Target, a Uma2 family endonuclease from Hyphomicrobiales (possibly one domain of it): MNTHVAPPPGKLTAEEFLDFIEGRPREERWQLIDGEAFVMMSPATHPHQMISRNLARLLDNALEQHRPELAALHEFGIRSDEHPDFLAVADVAVVVGQVENEVYGSRFFLAAEILSDSNTREAISHKRIVYAASPDCLHVLIVSQKDFAVEVWSRSNDWQGRVFRSPDDLIELSEFGFSCRVADLYRGTPVK

Starting minibinder, 63 residues: MLSEYFDLSKGFARKYSPKVLQMIENAANNPQQEELYGGDPESFKKDREKVKKIIAEVRKERQ

The predicted pose of the binder on its target:
């Protein structure tokens, strides 16, 4: 808060947003969601980092066997052709493993959000919807930091939500050959 | 964890294509989506009705 700089008032275009963040310290992670600029807390909590690490590692293990042309990336910048006032950062994304020299991409096969206190539920809900509307996206995951809870939204079930709350519940993402227990995502965290 | 029903606003709904609005409405109409609410049928019913009302209003505005 000591370095608080308000973005320009009102809604921003992507160009106005990028001009604004160009003057900000690189450590700040800004997102544009429905034309509103938000700064992410930095650094993330250790449980947030651990869950992100666990998910990305488990995804990559499966991808190496079943879809080796894909990779899991952390903090992947996402843009949307349908929503030009949307420049977000997914905590984990599955993308083509040969990346371009860019900051934001529109082609991803999975996006995951690990909930933090700094995110509004409305912003998370909008991210989920924009990700699901992306042509290549197969799964959107919303992962709690507070308890064992993983929402899975998938193209294969008409973008209906499923929630997995038991530590022994299996989460399967067959397009990636991925299977893990809920508890695997929370390994090394104080979440019970 | 709450579904989109909790956070759908008319402002966001106005930005969504007809296909995306249909996707949201289909989820609202699926009774199995109550499970996202931990078996709280009153909260699910309330949020479902709010989402359906917002989508109906946006569709009227577009006609």
């Amino acid at each position: 808060m000591n370095t608080h700089v308000a973005p320009p008032p009102g809604k921003l275009t992507a160009e106005e947003f990028l001009d604004f963040i160009e003057g900000r310290p690189r450590e700040e992670r800004w997102q544009l969601i429905d034309g509103e600029a938000f700064v992410m807390m930095s650094p993330a909590t250790h449980p947030h980092q651990m869950i992100s690490r666990n998910l990305a590692r488990l995804l990559d293990n499966a991808l190496e066997q079943h879809r080796p042309e894909l990779a899991a990336l952390h903090e992947f910048g996402i843009r949307s052709d349908e929503h030009p006032d949307f420049l977000a950062v997914a905590d984990v994304a599955v993308v083509v493993g040969q990346v371009e020299n860019e900051v934001y991409g529109s082609r991803f096969f999975l996006a995951a959000e690990i909930l933090s206190d700094s995110n509004t539920r409305e912003a998370i809900s909008h991210k989920r919807i924009v990700y699901a509307a992306s042509p290549d996206c197969l799964h959107v995951l919303i992962v709690s930091q507070k308890d064992f809870a993983v929402e899975v939204w998938s193209r294969s079930n008409d973008w209906q939500g499923r929630v997995f709350r038991s530590p022994d519940d299996l989460i399967e993402l067959s397009e990636f050959g991925f299977s893990c227990r809920v508890a695997d995502l929370y390994r090394g965290t104080p979440v019970k | 964890m709450l579904s989109e029903y909790f956070d759908l606003s008319k402002g966001f709904a106005r930005k969504y294509s007809p296909k995306v609005l249909q996707m949201i409405e289909n989820a609202a109409n699926n009774p199995q989506q109550e499970e996202l609410y931990g078996g709280d049928p009153e909260s699910f019913k309330k949020d479902r009705e709010k989402v359906k009302k917002i989508i109906a209003e946006v569709r009227k505005e577009r006609q």

The site spans a helical face of the target, from Arg121 to Ala133, neighbouring strands that include Glu151, Trp153 and Trp159 to Val163, and loop residues such as Asp34 and His83. All structures and effects described here are computed predictions, with no binding measurements behind them.

Glu4→Met/Asp7→Glu/Phe12→Leu/Lys15→Tyr: binding is likely on par with the parent sequence, here the starting design, which stays. Leu12 keeps the phenylalanine's contacts with target Asp34, Glu122 and His126, while Met4 and Glu7 engage target Arg121. Tyr15 trades salt bridges to target Asp34 and Asp85 for packing and a hydrogen bond to Asp85, so gains and losses may cancel.

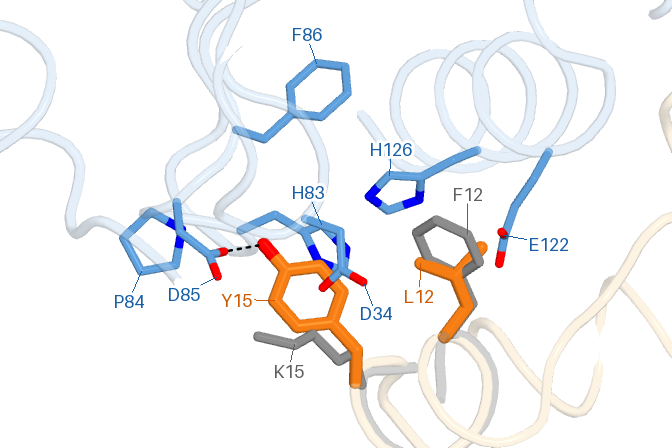
Lys15→Tyr and Phe12→Leu near target Asp34, Asp85 and His126, with old side chains gray, new ones orange and target residues blue. Here and below, any dashes link polar atoms that lie close in one sampled model; the text counts only contacts that most of the models share.

With Asp7→Lys/Phe12→Leu/Tyr16→Val in place, predicted binding is far weaker than for the parent sequence. Loop residue Tyr16 lies against target His83, His126 and Ile129 and hydrogen bonds to His126. Valine, short and without a hydroxyl, only grazes His83 and Ile129, and the binder shifts. Leu12 seemed tolerable before, so suspicion falls on Val16, or on Lys7 beside the positive target Arg121.

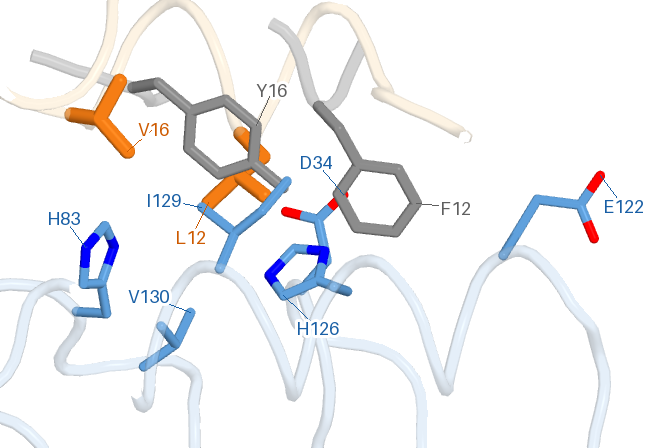
Phe12→Leu and Tyr16→Val with target His83, His126 and Ile129.

The Met1→Tyr/Phe12→His mutant is predicted to be a weaker binder than the parent sequence. His12, in the first helix, retains the old packing and adds a hydrogen bond to target Asp34, but Tyr1 gives up methionine's contact with target Glu151. Binder Ser17 also loses its hydrogen bond to target Glu82. These contacts do not single out a cause.

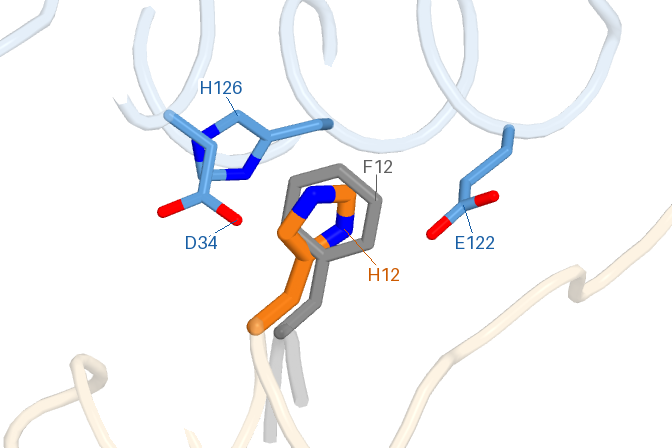
Phe12→His with target Asp34, Glu122 and His126.

Ser3→Asn/Met23→Leu/Gln33→His/Leu36→Ser: binding is likely much looser, and no reliable pose emerges. In the parent's third helix, Leu36 rests on target Trp153 and Gly161 to Val163, and Gln33 hydrogen bonds to the Gly161 backbone. Second-helix Met23 covers target Ala132 and Trp159. Serine probably cannot supply leucine's nonpolar surface, though any of the replacements could contribute.

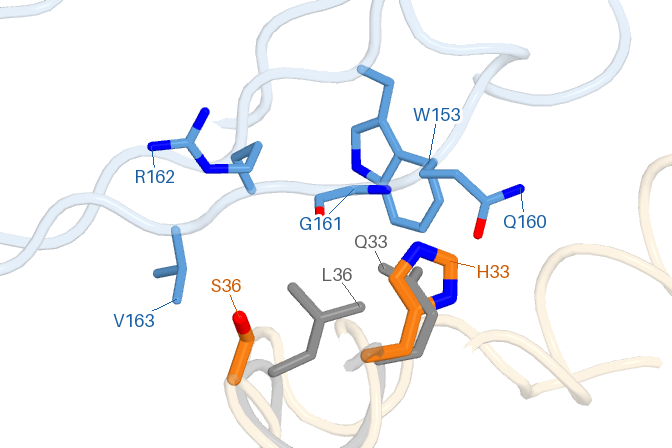
Leu36→Ser and Gln33→His, laid onto the parent's pose, near target Trp153 and Gln160 to Val163.

With Met1→Lys/Tyr16→Ala/Val20→Lys/Gln33→Glu in place, modelled binding is far weaker and the binder's placement is uncertain. Alanine removes the ring that met target His126, and lysine brings a charge near target Ile129 and Ala133. Glutamate keeps glutamine's shape but cannot donate a hydrogen bond to the target backbone.

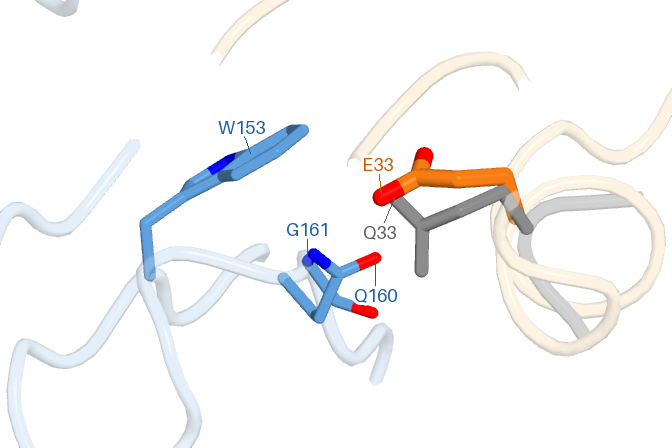
Gln33→Glu, laid onto the parent's pose, beside target Trp153, Gln160 and Gly161.

The Phe12→Thr/Tyr16→Met/Asn26→Thr mutant is expected to bind much more weakly, also without a dependable pose. Asn26 only brushes target Gln160 in the parent, so losing both rings around target His126 is the likelier explanation.

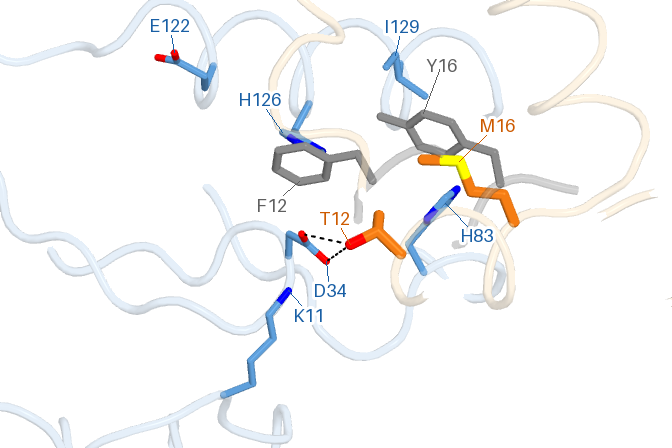
Phe12→Thr and Tyr16→Met around target Asp34, His83, His126 and Ile129.

Glu4→Gly/Tyr5→Arg/Phe12→Met: binding is likely tighter, and this mutant becomes the parent sequence. Flexible, nonpolar Met12 still meets target Glu122 and His126. Tyr5 had no lasting contact, whereas Arg5 forms a backbone hydrogen bond with target Arg128, despite the like charge of target Arg121 nearby. Binder Phe6 now reaches target Trp153. The N-terminal loop may sit better, but no replacement can be credited alone.

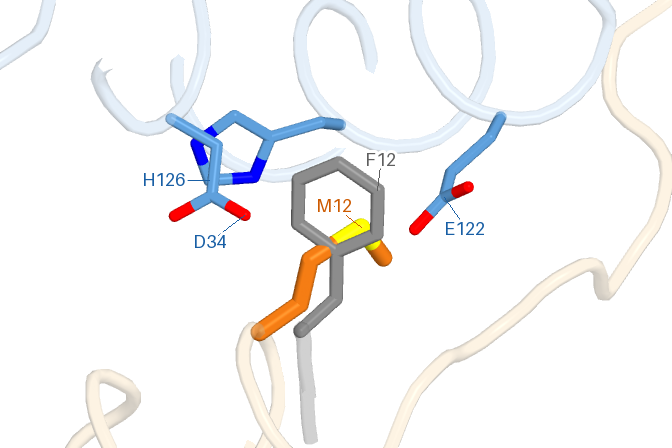
Phe12→Met with target Asp34, Glu122 and His126.

With Tyr16→Asp/Ala27→Val/Glu35→Met in place, computed binding is far weaker than for the new parent sequence. Asp16 makes none of tyrosine's contacts, and the binder docks differently. Met35 meets target Asp117 where glutamate had bonded to the target Val163 backbone, and Val27 meets target Trp30. These new contacts probably just reflect the displacement.

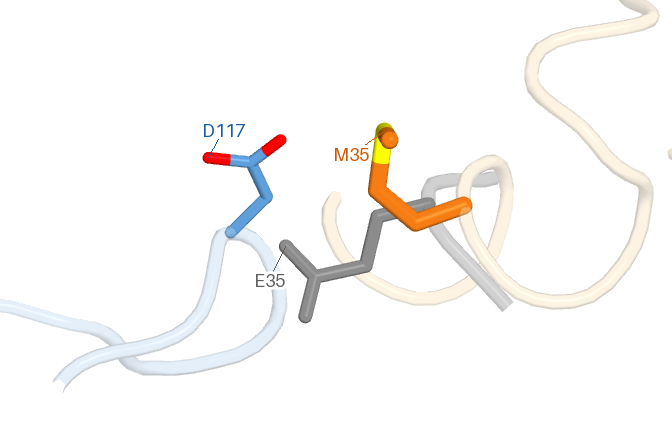
Glu35→Met beside target Asp117, with the parent laid onto the mutant's pose.

The Met1→Trp/Asn26→Leu/Gln33→Leu mutant is predicted to be a much weaker binder, with no trustworthy pose. Met1 and Asn26 are marginal contacts in the parent, which points to position 33: leucine has no amide to offer the target Gly161 backbone. The bulk of Trp1 may also interfere.

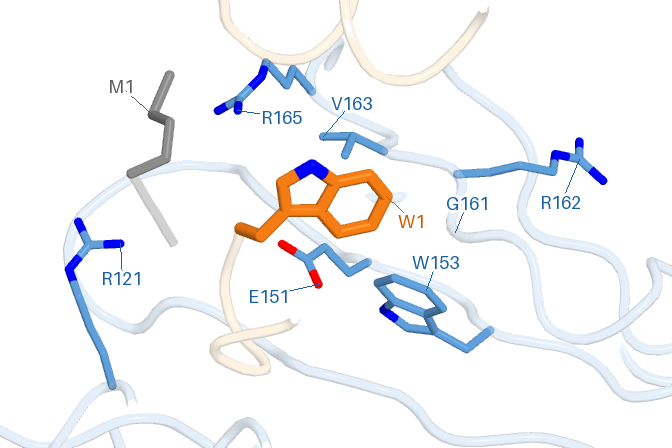
Met1→Trp, laid onto the parent's pose, with target Arg121, Glu151, Trp153 and Val163.

Asp7→Ser/Met12→Lys/Tyr16→Glu/Gln33→Ser: binding is likely far looser, in a different pose. Lys12 pairs with target Asp34 but approaches the like-charged target Lys11. Glu16 hydrogen bonds to target His83, and Ser33 to target Glu151. These polar links apparently cannot make up for the packing lost around His126 and the lost bond to Gly161.

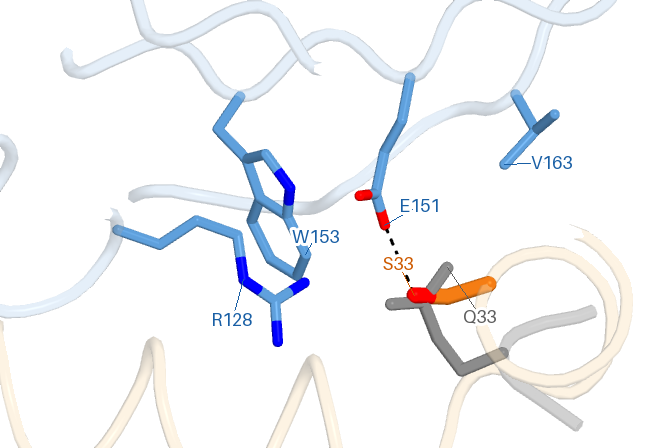
Gln33→Ser near target Glu151 and Trp153, with the parent laid onto the mutant's pose.

With Arg5→Met/Leu36→Lys in place, predicted binding is much weaker. Leu36 covered target Glu151, Trp153 and Gly161, whereas lysine reaches only Val163, suggesting that a charged side chain suits this patch poorly. Met5 loses the backbone bond to target Arg128, and binder Phe6 leaves Trp153. Binder Met1 moves onto the patch, evidently without compensating.

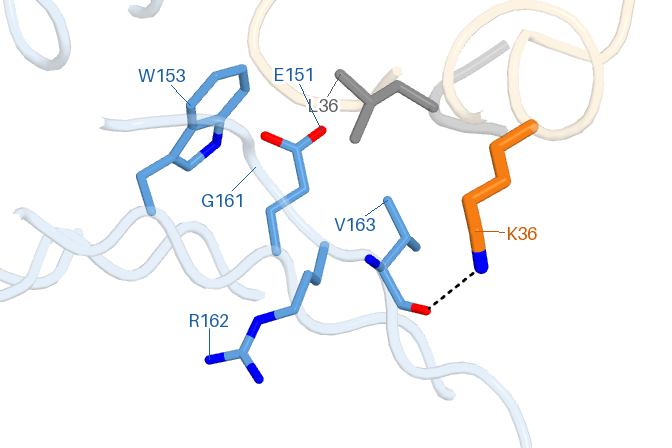
Leu36→Lys with target Glu151, Trp153 and Gly161 to Val163.

The Ser3→Gly/Lys15→Ser mutant is a stronger binder in the prediction and is carried forward as the parent sequence. Gly3 surrenders hydrogen bonds to target Glu151. Ser15 exchanges salt bridges to target Asp34 and Asp85 for a backbone hydrogen bond with target His83. The contacts hardly explain the gain, although removing a positive charge near target Lys11 or freeing the loop with glycine might help.

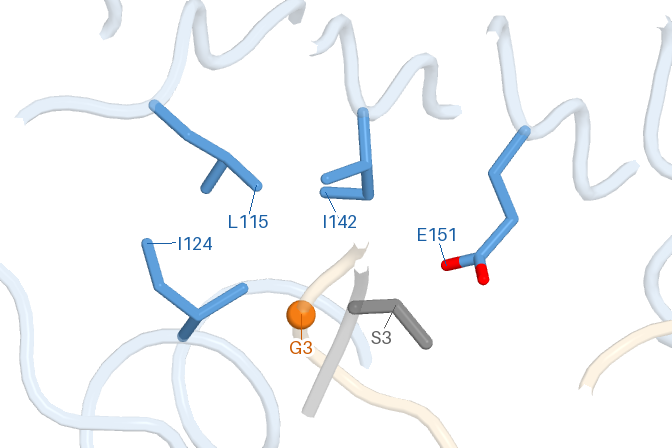
Ser3→Gly with target Leu115, Ile124, Ile142 and Glu151.

Met1→Ile/Leu2→Asn/Tyr16→Glu/Glu35→Leu: binding is likely far looser, and the pose is unresolved. In this parent, Leu2 nestles against target Ser144, Ala149 and Glu151, a place that polar asparagine may fill poorly. The Tyr16 ring is also gone, as is the glutamate that bonded to the target Val163 backbone.

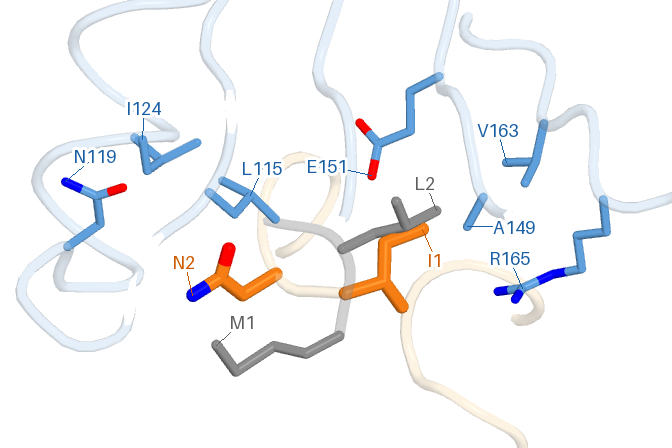
Leu2→Asn and Met1→Ile near target Leu115, Ala149 and Glu151.

With Arg5→His/Ser15→Gly/Asn30→Asp/Gln33→Asn in place, binding is expected to be far weaker. His5 keeps the backbone bond to target Arg128 and adds a hydrogen bond to target Glu151, while Asn33 still reaches target Gly161. However, the shorter amide no longer lies against target Gln160, Asp30 loses its hydrogen bond to Gln160, and Gly15 loses the bond to target His83. Several small losses may add up.

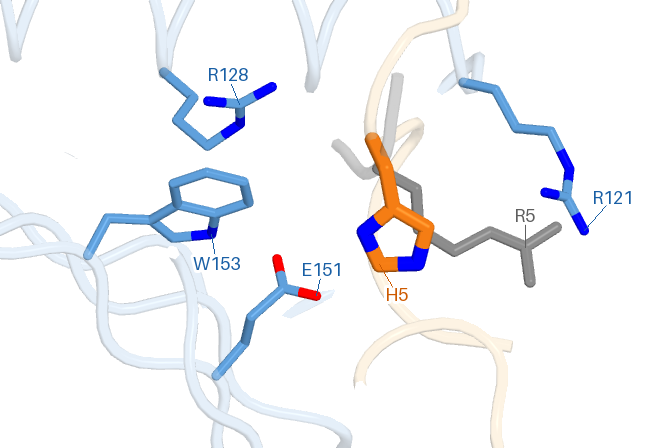
Arg5→His with target Arg121, Arg128, Glu151 and Trp153.

The Asp7→Val/Gly11→Ser/Ala13→Val/Glu34→Val mutant is predicted to be a stronger binder and takes over as the parent sequence. Val7 gives up a salt bridge to target Arg121 but lies against both Arg121 and Glu122, keeping the backbone bond to target Ser125. Ser11 adds hydrogen bonds to target Lys11 and Asp34, which glycine only skimmed, and binder Leu8 settles onto target Ser125 and His126. Val13 and Val34 make no lasting target contact, so any effect of theirs is probably indirect.

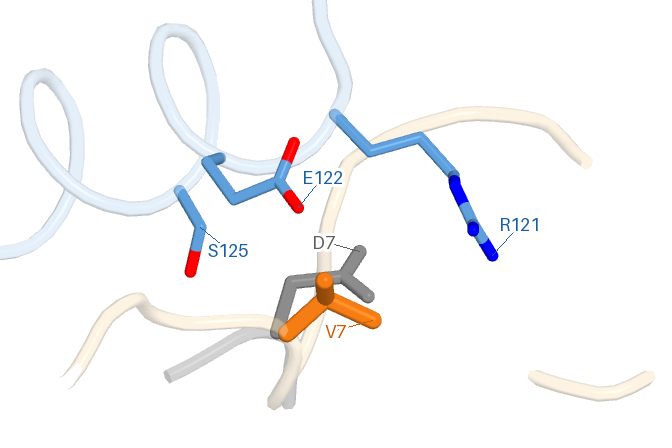
Asp7→Val with target Arg121, Glu122 and Ser125.

Ser11→Lys/Met12→Asn/Tyr16→Gln/Gln33→Trp: binding is likely much looser, with no credible pose. The lysine replaces a hydrogen-bonding serine next to the target's own Lys11, inviting repulsion. Asn12 and Gln16 remove nonpolar cover from target His126, and tryptophan may be too bulky beside target Gly161.

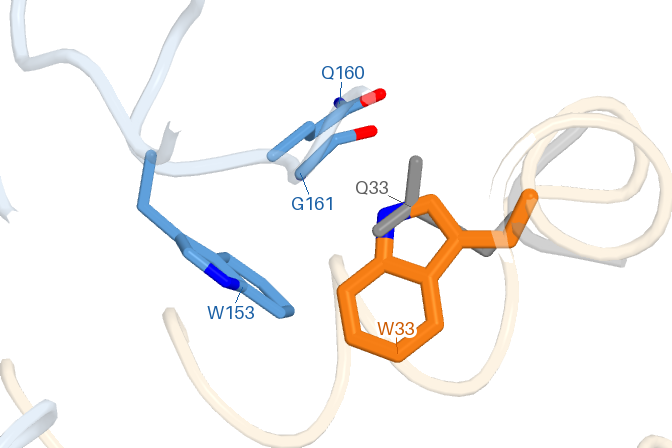
Gln33→Trp, laid onto the parent's pose, beside target Trp153, Gln160 and Gly161.

The best design overall combines Glu4→Gly/Tyr5→Arg/Phe12→Met, Ser3→Gly/Lys15→Ser and Asp7→Val/Gly11→Ser/Ala13→Val/Glu34→Val. It is predicted to bind far more strongly than the starting design, with a confidently modelled interface.

Final sequence: MLGGRFVLSKSMVRSYSPKVLQMIENAANNPQQVELYGGDPESFKKDREKVKKIIAEVRKERQ

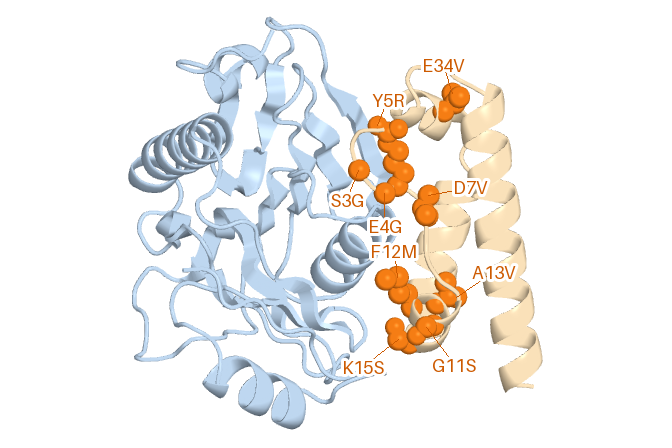
The final complex, with the target pale blue, the binder pale orange and side chains that differ from the start as orange spheres.

The predictions favor a binder that covers both the helical face and the strands of this target. Around target His126 and Ile129, they favor tyrosine at binder position 16, a sizeable nonpolar side chain at 12, and leucine and isoleucine at 8 and 24. On the strand side, they favor Leu36 and Phe6 against target Trp153, Met23 against Trp159, and amides at 30 and 33 for hydrogen bonds to Gln160 and the Gly161 backbone.

The binder's N-terminal region does best with Leu2 for packing, glycines at 3 and 4, Arg5 paired with target Glu151, and Val7 holding a backbone bond to target Ser125. Small serines suit positions 11 and 15. The predictions disfavor polar residues at 12, lysine near target Lys11, and any loss of Tyr16, Gln33 or Leu36. Every mutant replacing one of those three fares far worse, though always alongside other replacements, so their individual importance remains an inference.